The target is a DUF3764 domain-containing protein from Pseudomonadota.

Target sequence, possibly a single domain of the protein: MKLIMNFEVSKGYETWKKAFLANEPMRQRHNINLLAYGHADDNENNVYSVIEIPAMEVMQDMLKDPDMVTLRENAGVILETQSMIKLVE

Starting nanobody binder, numbered sequentially along the chain: QVQLQESGGGLVQPGGSLRLSCAASGDISRFNSLGWYRQSPGKQRELVATIFSGGVADHVYSVKGRFTISRENAKNAWYLQMNSLKPEDTGVYYCHARTFSGTDSWGQGTQVTVSS

Folding the sequences together gives this model.
Amino acid sequence: MKLIMNFEVSKGYETWKKAFLANEPMRQRHNINLLAYGHADDNENNVYSVIEIPAMEVMQDMLKDPDMVTLRENAGVILETQSMIKLVE
Amino acid sequence: QVQLQESGGGLVQPGGSLRLSCAASGDISRFNSLGWYRQSPGKQRELVATIFSGGVADHVYSVKGRFTISRENAKNAWYLQMNSLKPEDTGVYYCHARTFSGTDSWGQGTQVTVSS
């Protein structure tokens, strides 16, 4: 299944991008496929990513992982701005 | 606008538990996210937990392991189970919902007081 993730960042896009791309080993462990990422053209702090996951439980497991909690905090993810949309093809 | 009403607040001793409920006047399956925020005296309202339409929950670090958000679509309700309460958890708790188009709805708030 494919998810669109959206959130704002407080520490700059390049800080988030560096942390996000470096997190590929965790994505591989959870069978998460990164399809696309970037920021909105008119707001570099408004970040989008598109991921493919085997099941919604995988997303729940990843969000509970302490390493992921730390990564999102260090990357400056503003949790109250999050949205998560499941795409149906 | 969907109307939201909190219940379950009150006075509790440190280490105690409370369960907050949010009842919605309409079908909650229309929301991308359902949440709980709190406002302590002299502070800004802050996120506590969110549950998304797919069932994935996210909790802020300060409450992780102590609080659990859950939802019941059939009852148009969501809940915050609060365990191991601390004096710093004292505040007004608001339920929150956001549609897929980004429209927010808020409850009126319920007081939670953890007496030291």

All structures and binding outcomes here are computed predictions, and none comes from measurement.

## Variant 1

The binder takes glutamate in place of Ala57 in CDR2, plus tyrosine in place of Phe100 and arginine in place of Gly102 in CDR3. The result is a predicted gain over the starting design.

Arg102 hydrogen-bonds to the target's Asn6 and Thr81 backbone, where glycine made no steady contact. Tyr100 rests against target Ile85, which phenylalanine only grazed, while Glu57 keeps alanine's backbone hydrogen bond to target Gln60. The added CDR3 contacts plausibly outweigh those that binder Asp58 and Lys64 lose with target Leu63, though no mutation is tested alone. All three carry forward into the parent, the running best on which each variant is built.

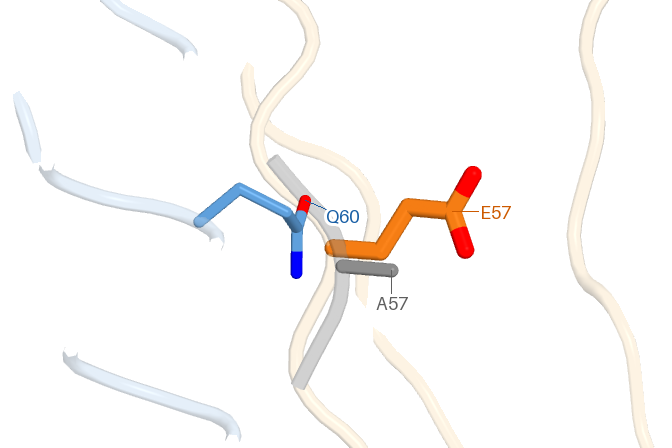
Glutamate in place of Ala57 beside target Gln60, with the old side chain gray, the new one orange and the target's residues blue. Throughout, dashed lines are the polar contacts of just the one model drawn; the text goes by what most predictions agree on, which may be fewer bonds.

## Variant 2

With leucine in place of Asn32 in CDR1 and serine in place of Phe52 in CDR2, the binder ranks far below the parent.

No reliable binding pose emerges. In the parent, Asn32 hydrogen-bonds to the target strand at Ser83 and the Met84 backbone, and Phe52 lies across target Gln82, Ser83 and Met84. Leucine's side chain cannot form hydrogen bonds and serine covers little surface, so either could loosen the hold on this strand.

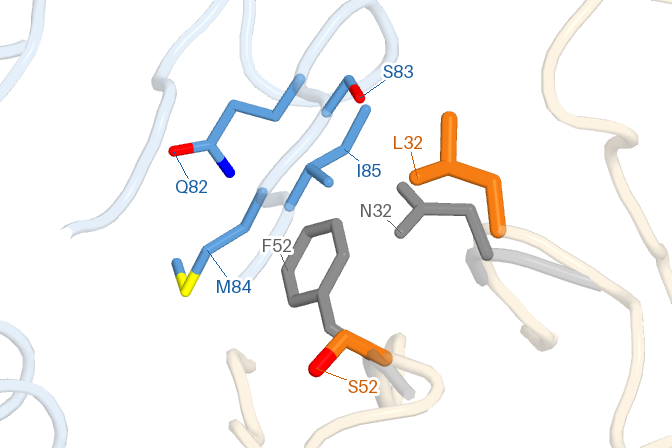
Leucine in place of Asn32 and serine in place of Phe52, overlaid on the parent's pose near target Gln82 to Ile85.

## Variant 3

Tryptophan in place of Phe52 and glycine in place of Val56, both in CDR2, give a large predicted loss.

The parent's Val56 nestles among the target's Met56, Met59 and Met84, a nonpolar patch spanning helix and strand. Glycine would leave that patch uncovered, and tryptophan may be too large for the neighboring Phe52 site. The variant's placement is too uncertain to check either idea.

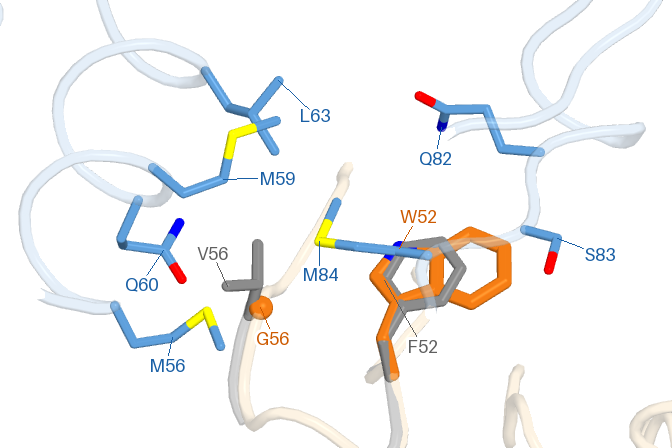
Tryptophan in place of Phe52 and glycine in place of Val56, laid onto the parent's pose by target Met56, Met59 and Gln82 to Met84.

## Variant 4

CDR2 receives tyrosine in place of Val56 and glycine in place of Asp58. The pair is expected to hurt badly.

The complex cannot be modelled with confidence. Glycine removes the carboxylate that forms a salt bridge with target Arg72 and a hydrogen bond with target Gln82. Tyrosine, meanwhile, may crowd the methionine patch that accommodates valine.

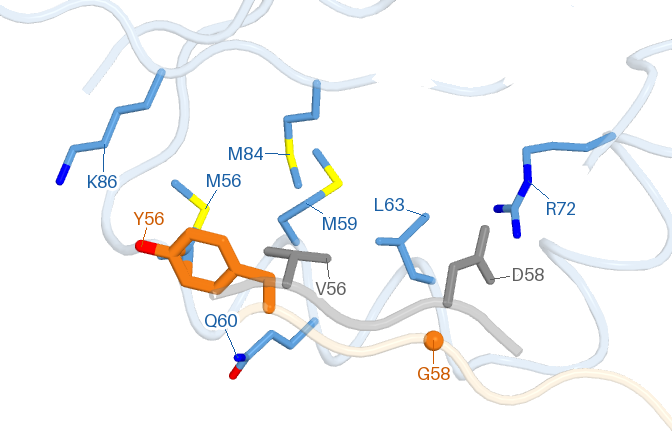
Tyrosine in place of Val56 and glycine in place of Asp58, with target Met56, Met59, Arg72 and Met84 among the residues drawn.

## Variant 5

The only mutation is serine in place of Asp104 in CDR3, and it ranks lower than the parent.

Aspartate has no lasting target contact, and serine just brushes target Glu80. Elsewhere, binder Arg98 gains contact with target Thr81, but binder Leu47 leaves Glu80. The hydrogen bonds from binder Asn32 to target Ser83 and from binder Asp58 to target Gln82 also go. The cost may be indirect, arising from this rearrangement. Serine is not kept at this step.

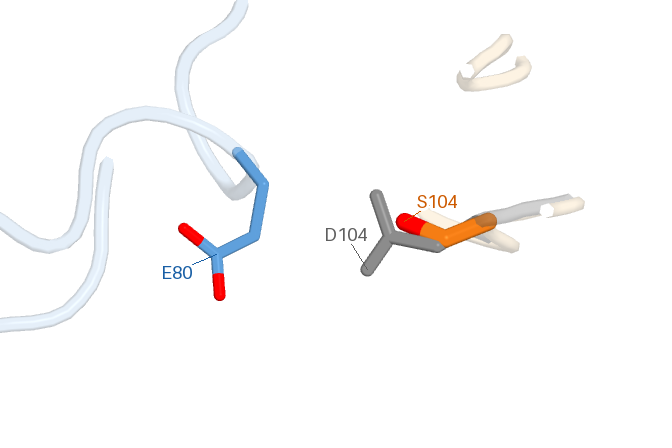
Serine in place of Asp104 near target Glu80, with the parent laid onto the new pose.

## Variant 6

This variant puts tyrosine in place of Phe52 and tyrosine in place of Arg102. A large loss is predicted.

No dependable pose is found. At 52, the added hydroxyl may be hard to accommodate where the plain ring meets target Gln82 to Met84. At 102, a neutral, rigid ring seems unlikely to reproduce arginine's hydrogen bonds to target Asn6 and Thr81. Their separate effects are unknown.

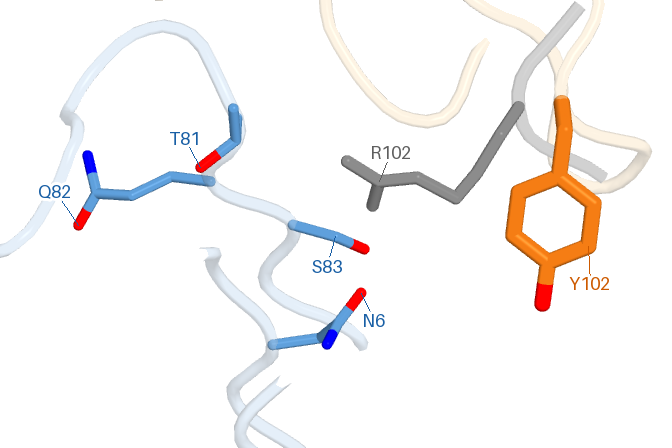
Tyrosine in place of Arg102, overlaid on the parent's pose beside target Asn6 and Thr81 to Ser83.

## Variant 7

Isoleucine in place of Gly54, tryptophan in place of Asp58 and glycine in place of Arg98 together rank much lower than the parent.

The binder has no well-defined position on the target. Isoleucine adds bulk where CDR2 skims target Met56, tryptophan cannot pair with the charge of target Arg72, and glycine gives up the arginine that bonds to the target's Glu80 backbone. Any of these could contribute.

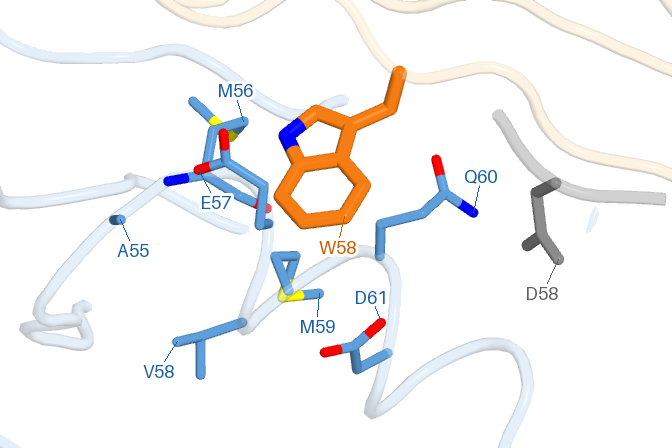
Tryptophan in place of Asp58, laid onto the parent's pose with target Ala55 to Asp61 drawn.

## Variant 8

The mutations are proline in place of Phe52, tyrosine in place of Val56 and histidine in place of Tyr100. They are expected to hurt severely.

The pose is again unreliable, leaving only the parent's contacts to reason from. Proline removes the aromatic ring from target Met84 and may distort CDR2, while tyrosine brings a large ring to the adjacent methionines. Histidine offers target Ile85 a smaller, more polar partner.

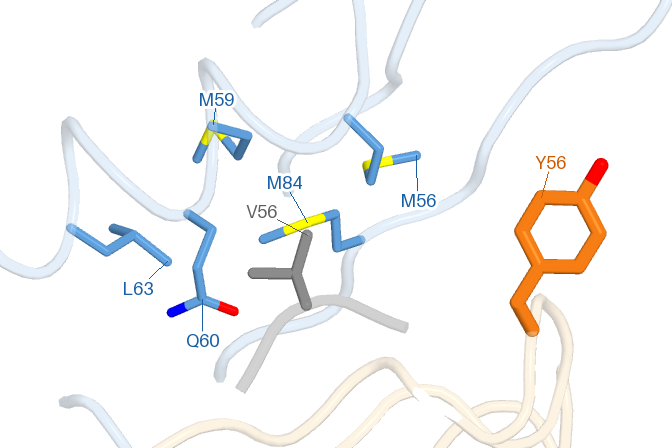
Tyrosine in place of Val56, overlaid on the parent's pose among target Met56, Met59, Gln60, Leu63 and Met84.

## Variant 9

Aspartate in place of Leu34 in CDR1, combined with serine in place of Asp104, brings a large predicted gain.

Neither leucine nor aspartate at 34 makes steady contact with the target, and Ser104 only grazes target Glu80. The same contacts are lost as in variant 5, but now the binder's framework engages further: Tyr37 hydrogen-bonds to the target's Glu80 backbone and Tyr61 leans on target Pro66.

Since Ser104 alone ranks lower, Asp34 makes the difference, at least alongside that serine. It may reposition nearby binder side chains, but the contacts do not reveal how. This variant becomes the parent.

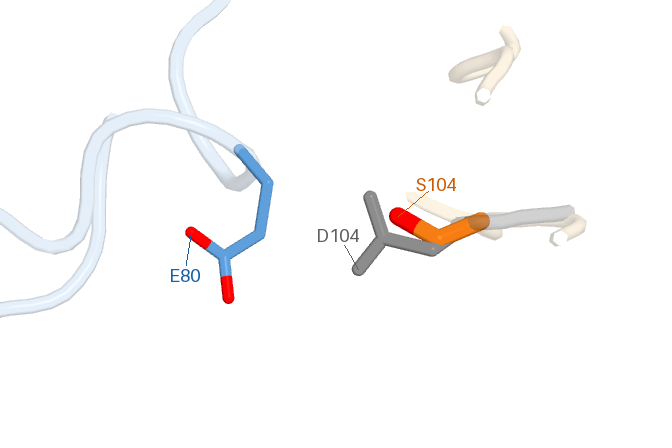
Serine in place of Asp104 beside target Glu80, with the earlier binder superposed on the new pose.

## Variant 10

On its own, methionine in place of Phe52 ranks far lower than the parent.

The parent's ring sits against target Gln82 and Met84, and with methionine no trustworthy pose remains. Methionine is also nonpolar and similar in size, so hydrophobicity alone appears insufficient. The site probably needs phenylalanine's flat, rigid shape, which fits the losses seen with the other replacements here.

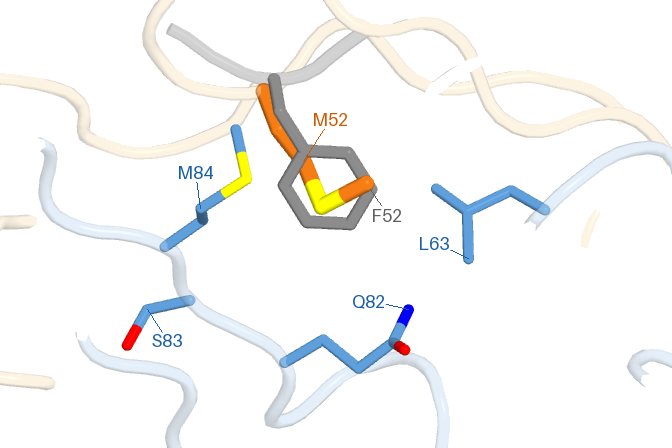
Methionine in place of Phe52 near target Leu63, Gln82, Ser83 and Met84.

## Variant 11

Lysine in place of Glu57 and valine in place of Tyr100 produce a steep predicted loss.

The local contacts survive: Lys57 keeps the backbone hydrogen bond to target Gln60, and Val100 still meets target Ile85. Farther away, binder Tyr37 and His96 lose their bonds to the target's Glu80 backbone and binder Tyr61 leaves target Pro66, despite new contacts from binder Leu47, Arg98 and Arg102. The charge reversal or the smaller side chain may shift the whole binder slightly.

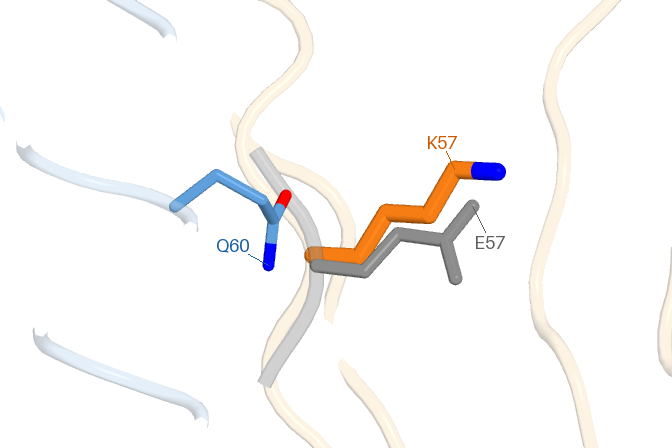
Lysine in place of Glu57 next to target Gln60.

## Variant 12

CDR2 gets isoleucine in place of His59, which is expected to help.

Both side chains make only glancing contact with target Val69, and no other contact changes. A nonpolar residue may suit that neighborhood or steady the binder, but the contacts do not explain the gain. Ile59 joins the parent.

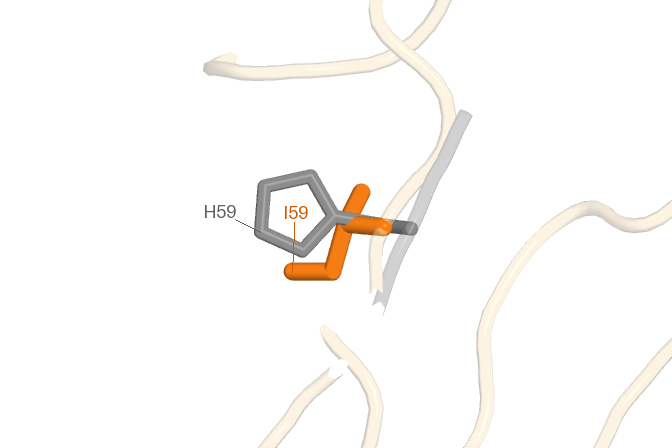
Isoleucine in place of His59, with no target residue close enough to be drawn.

## Variant 13

Here the binder has aspartate in place of Asn32, leucine in place of Phe52 and serine in place of Tyr100. It falls far below the parent in the ranking.

Asp32 stays against target Ser83 but loses the hydrogen bond to the Met84 backbone, perhaps because it lacks asparagine's amide donor. Leu52 hardly reaches Met84, and Ser100 loses hold of target Ile85. The salt bridge between binder Arg98 and target Glu8 goes too. A weaker grip all along the target strand is the likely cause.

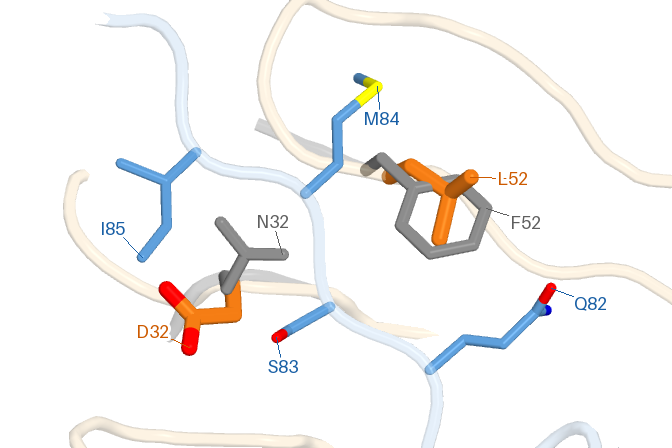
Leucine in place of Phe52 and aspartate in place of Asn32 along target Gln82 to Ile85.

## Variant 14

A large predicted loss follows from tryptophan in place of Ser53 and phenylalanine in place of Val56.

Ser53 lightly touches target Met84 in the parent, and Val56 fits among target Met56, Met59, Gln60 and Met84. The variant yields no credible pose. Two large rings may overfill this space, consistent with the variants carrying tyrosine at 56.

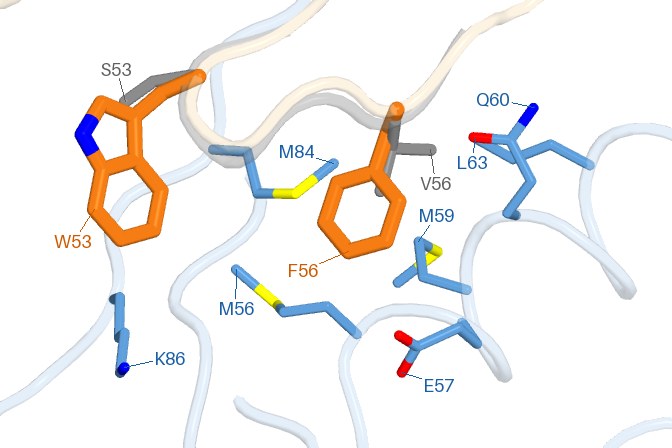
Phenylalanine in place of Val56 and tryptophan in place of Ser53 near target Met56, Met59, Gln60 and Met84.

## Variant 15

Asparagine in place of Gly55 and tryptophan in place of Arg102 are expected to hurt greatly.

By now the parent's Arg102 hydrogen-bonds to target Asn6 and Asn46 and forms a salt bridge with target Glu8. Tryptophan lacks the charge for this polar strand surface. Asparagine could also disturb the CDR2 turn where glycine skirts target Gln60. With the pose unresolved, both explanations remain tentative.

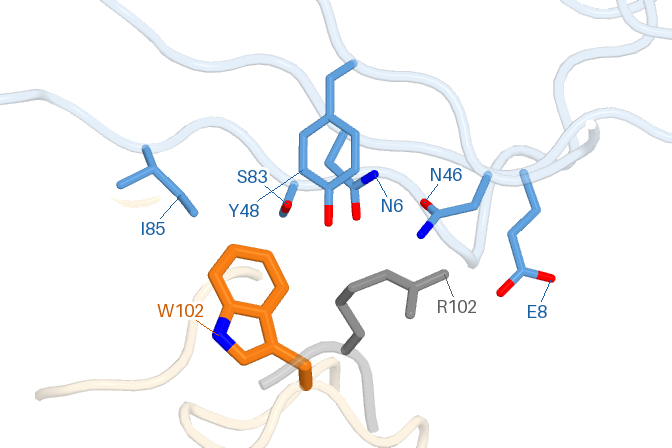
Tryptophan in place of Arg102, laid onto the parent's pose near target Asn6, Glu8, Asn46 and Tyr48.

## Variant 16

This design combines serine in place of Asn32, arginine in place of Gly54 and lysine in place of Arg102. It ranks much lower than the parent.

The shorter Ser32 loses the bond to the target's Met84 backbone and scarcely contacts Ser83. Lys102 hydrogen-bonds to target Asn6, Asn46 and Tyr48 but misses the Glu8 salt bridge, despite its positive charge. Arg54 makes fuller contact with target Met56 than glycine did, while binder His96 loses its bond to the target's Glu80 backbone. The lost polar interactions seem to outweigh the additions.

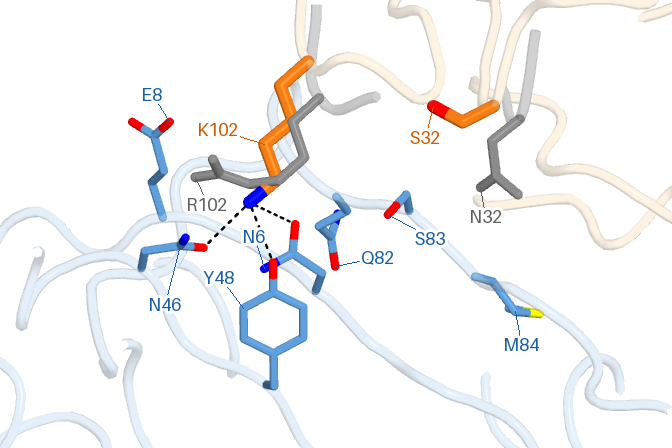
Lysine in place of Arg102 and serine in place of Asn32, with target Asn6, Glu8, Asn46, Tyr48, Ser83 and Met84.

## Variant 17

In CDR3, asparagine in place of His96 and leucine in place of Arg98 give a predicted loss.

His96 lies against target Glu80 and bonds to its backbone, whereas Asn96 only just reaches it. Leu98 keeps arginine's contact with target Thr81 but cannot supply the hydrogen bond to its backbone or the salt bridge with target Glu8. Binder Arg102 settles against target Asn6 and Ser83, which apparently does not compensate.

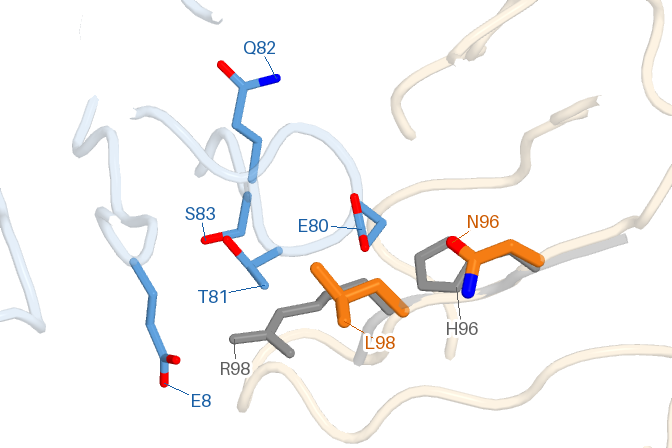
Leucine in place of Arg98 and asparagine in place of His96 near target Glu8, Glu80 and Thr81.

## The resulting design

Variant 12 is the best overall, ranking far above the start with a confidently predicted interface. It carries Asp34, Glu57, Ile59, Tyr100, Arg102 and Ser104.

Final sequence: QVQLQESGGGLVQPGGSLRLSCAASGDISRFNSDGWYRQSPGKQRELVATIFSGGVEDIVYSVKGRFTISRENAKNAWYLQMNSLKPEDTGVYYCHARTYSRTSSWGQGTQVTVSS

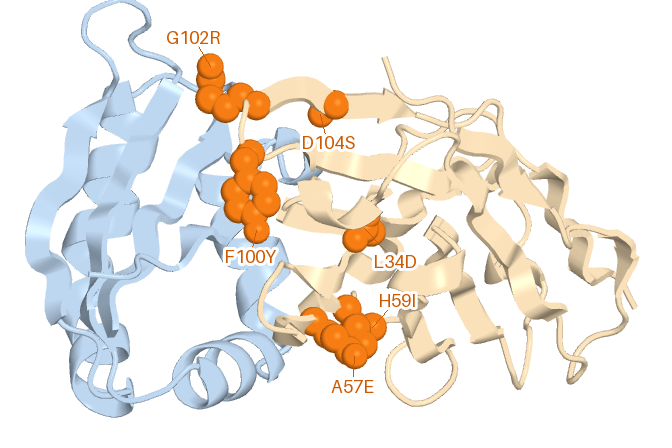
The whole final complex, with the target pale blue, the binder pale orange and side chains that differ from the start as orange spheres.

## What the target wants

The predictions favor a closely fitted nonpolar center. Binder Phe52 covers target Gln82 to Met84, and a compact Val56 sits among the target's methionines. Phe52 has the clearest support, since even methionine alone costs heavily. Glycine and aromatic rings at 56 appear only in much lower-ranked variants, though always with other mutations.

Around this center, the predictions favor matched charges and hydrogen bonds to the target's backbone. Binder Arg98 and Arg102 pair with target Glu8, and binder Asp58 with target Arg72. Binder Asn32, Tyr37, His96 and Arg98 bond to the backbone at target Met84, Glu80 and Thr81, while binder Tyr100 covers target Ile85. Asp34 with Ser104, and Ile59, are favored for reasons the contacts leave open.

On the binder, the predictions argue against replacing Phe52 or introducing Ser104 without Asp34. With less certainty, they also disfavor crowding CDR2, shrinking position 100, or giving up Asn32, Asp58 or either CDR3 arginine.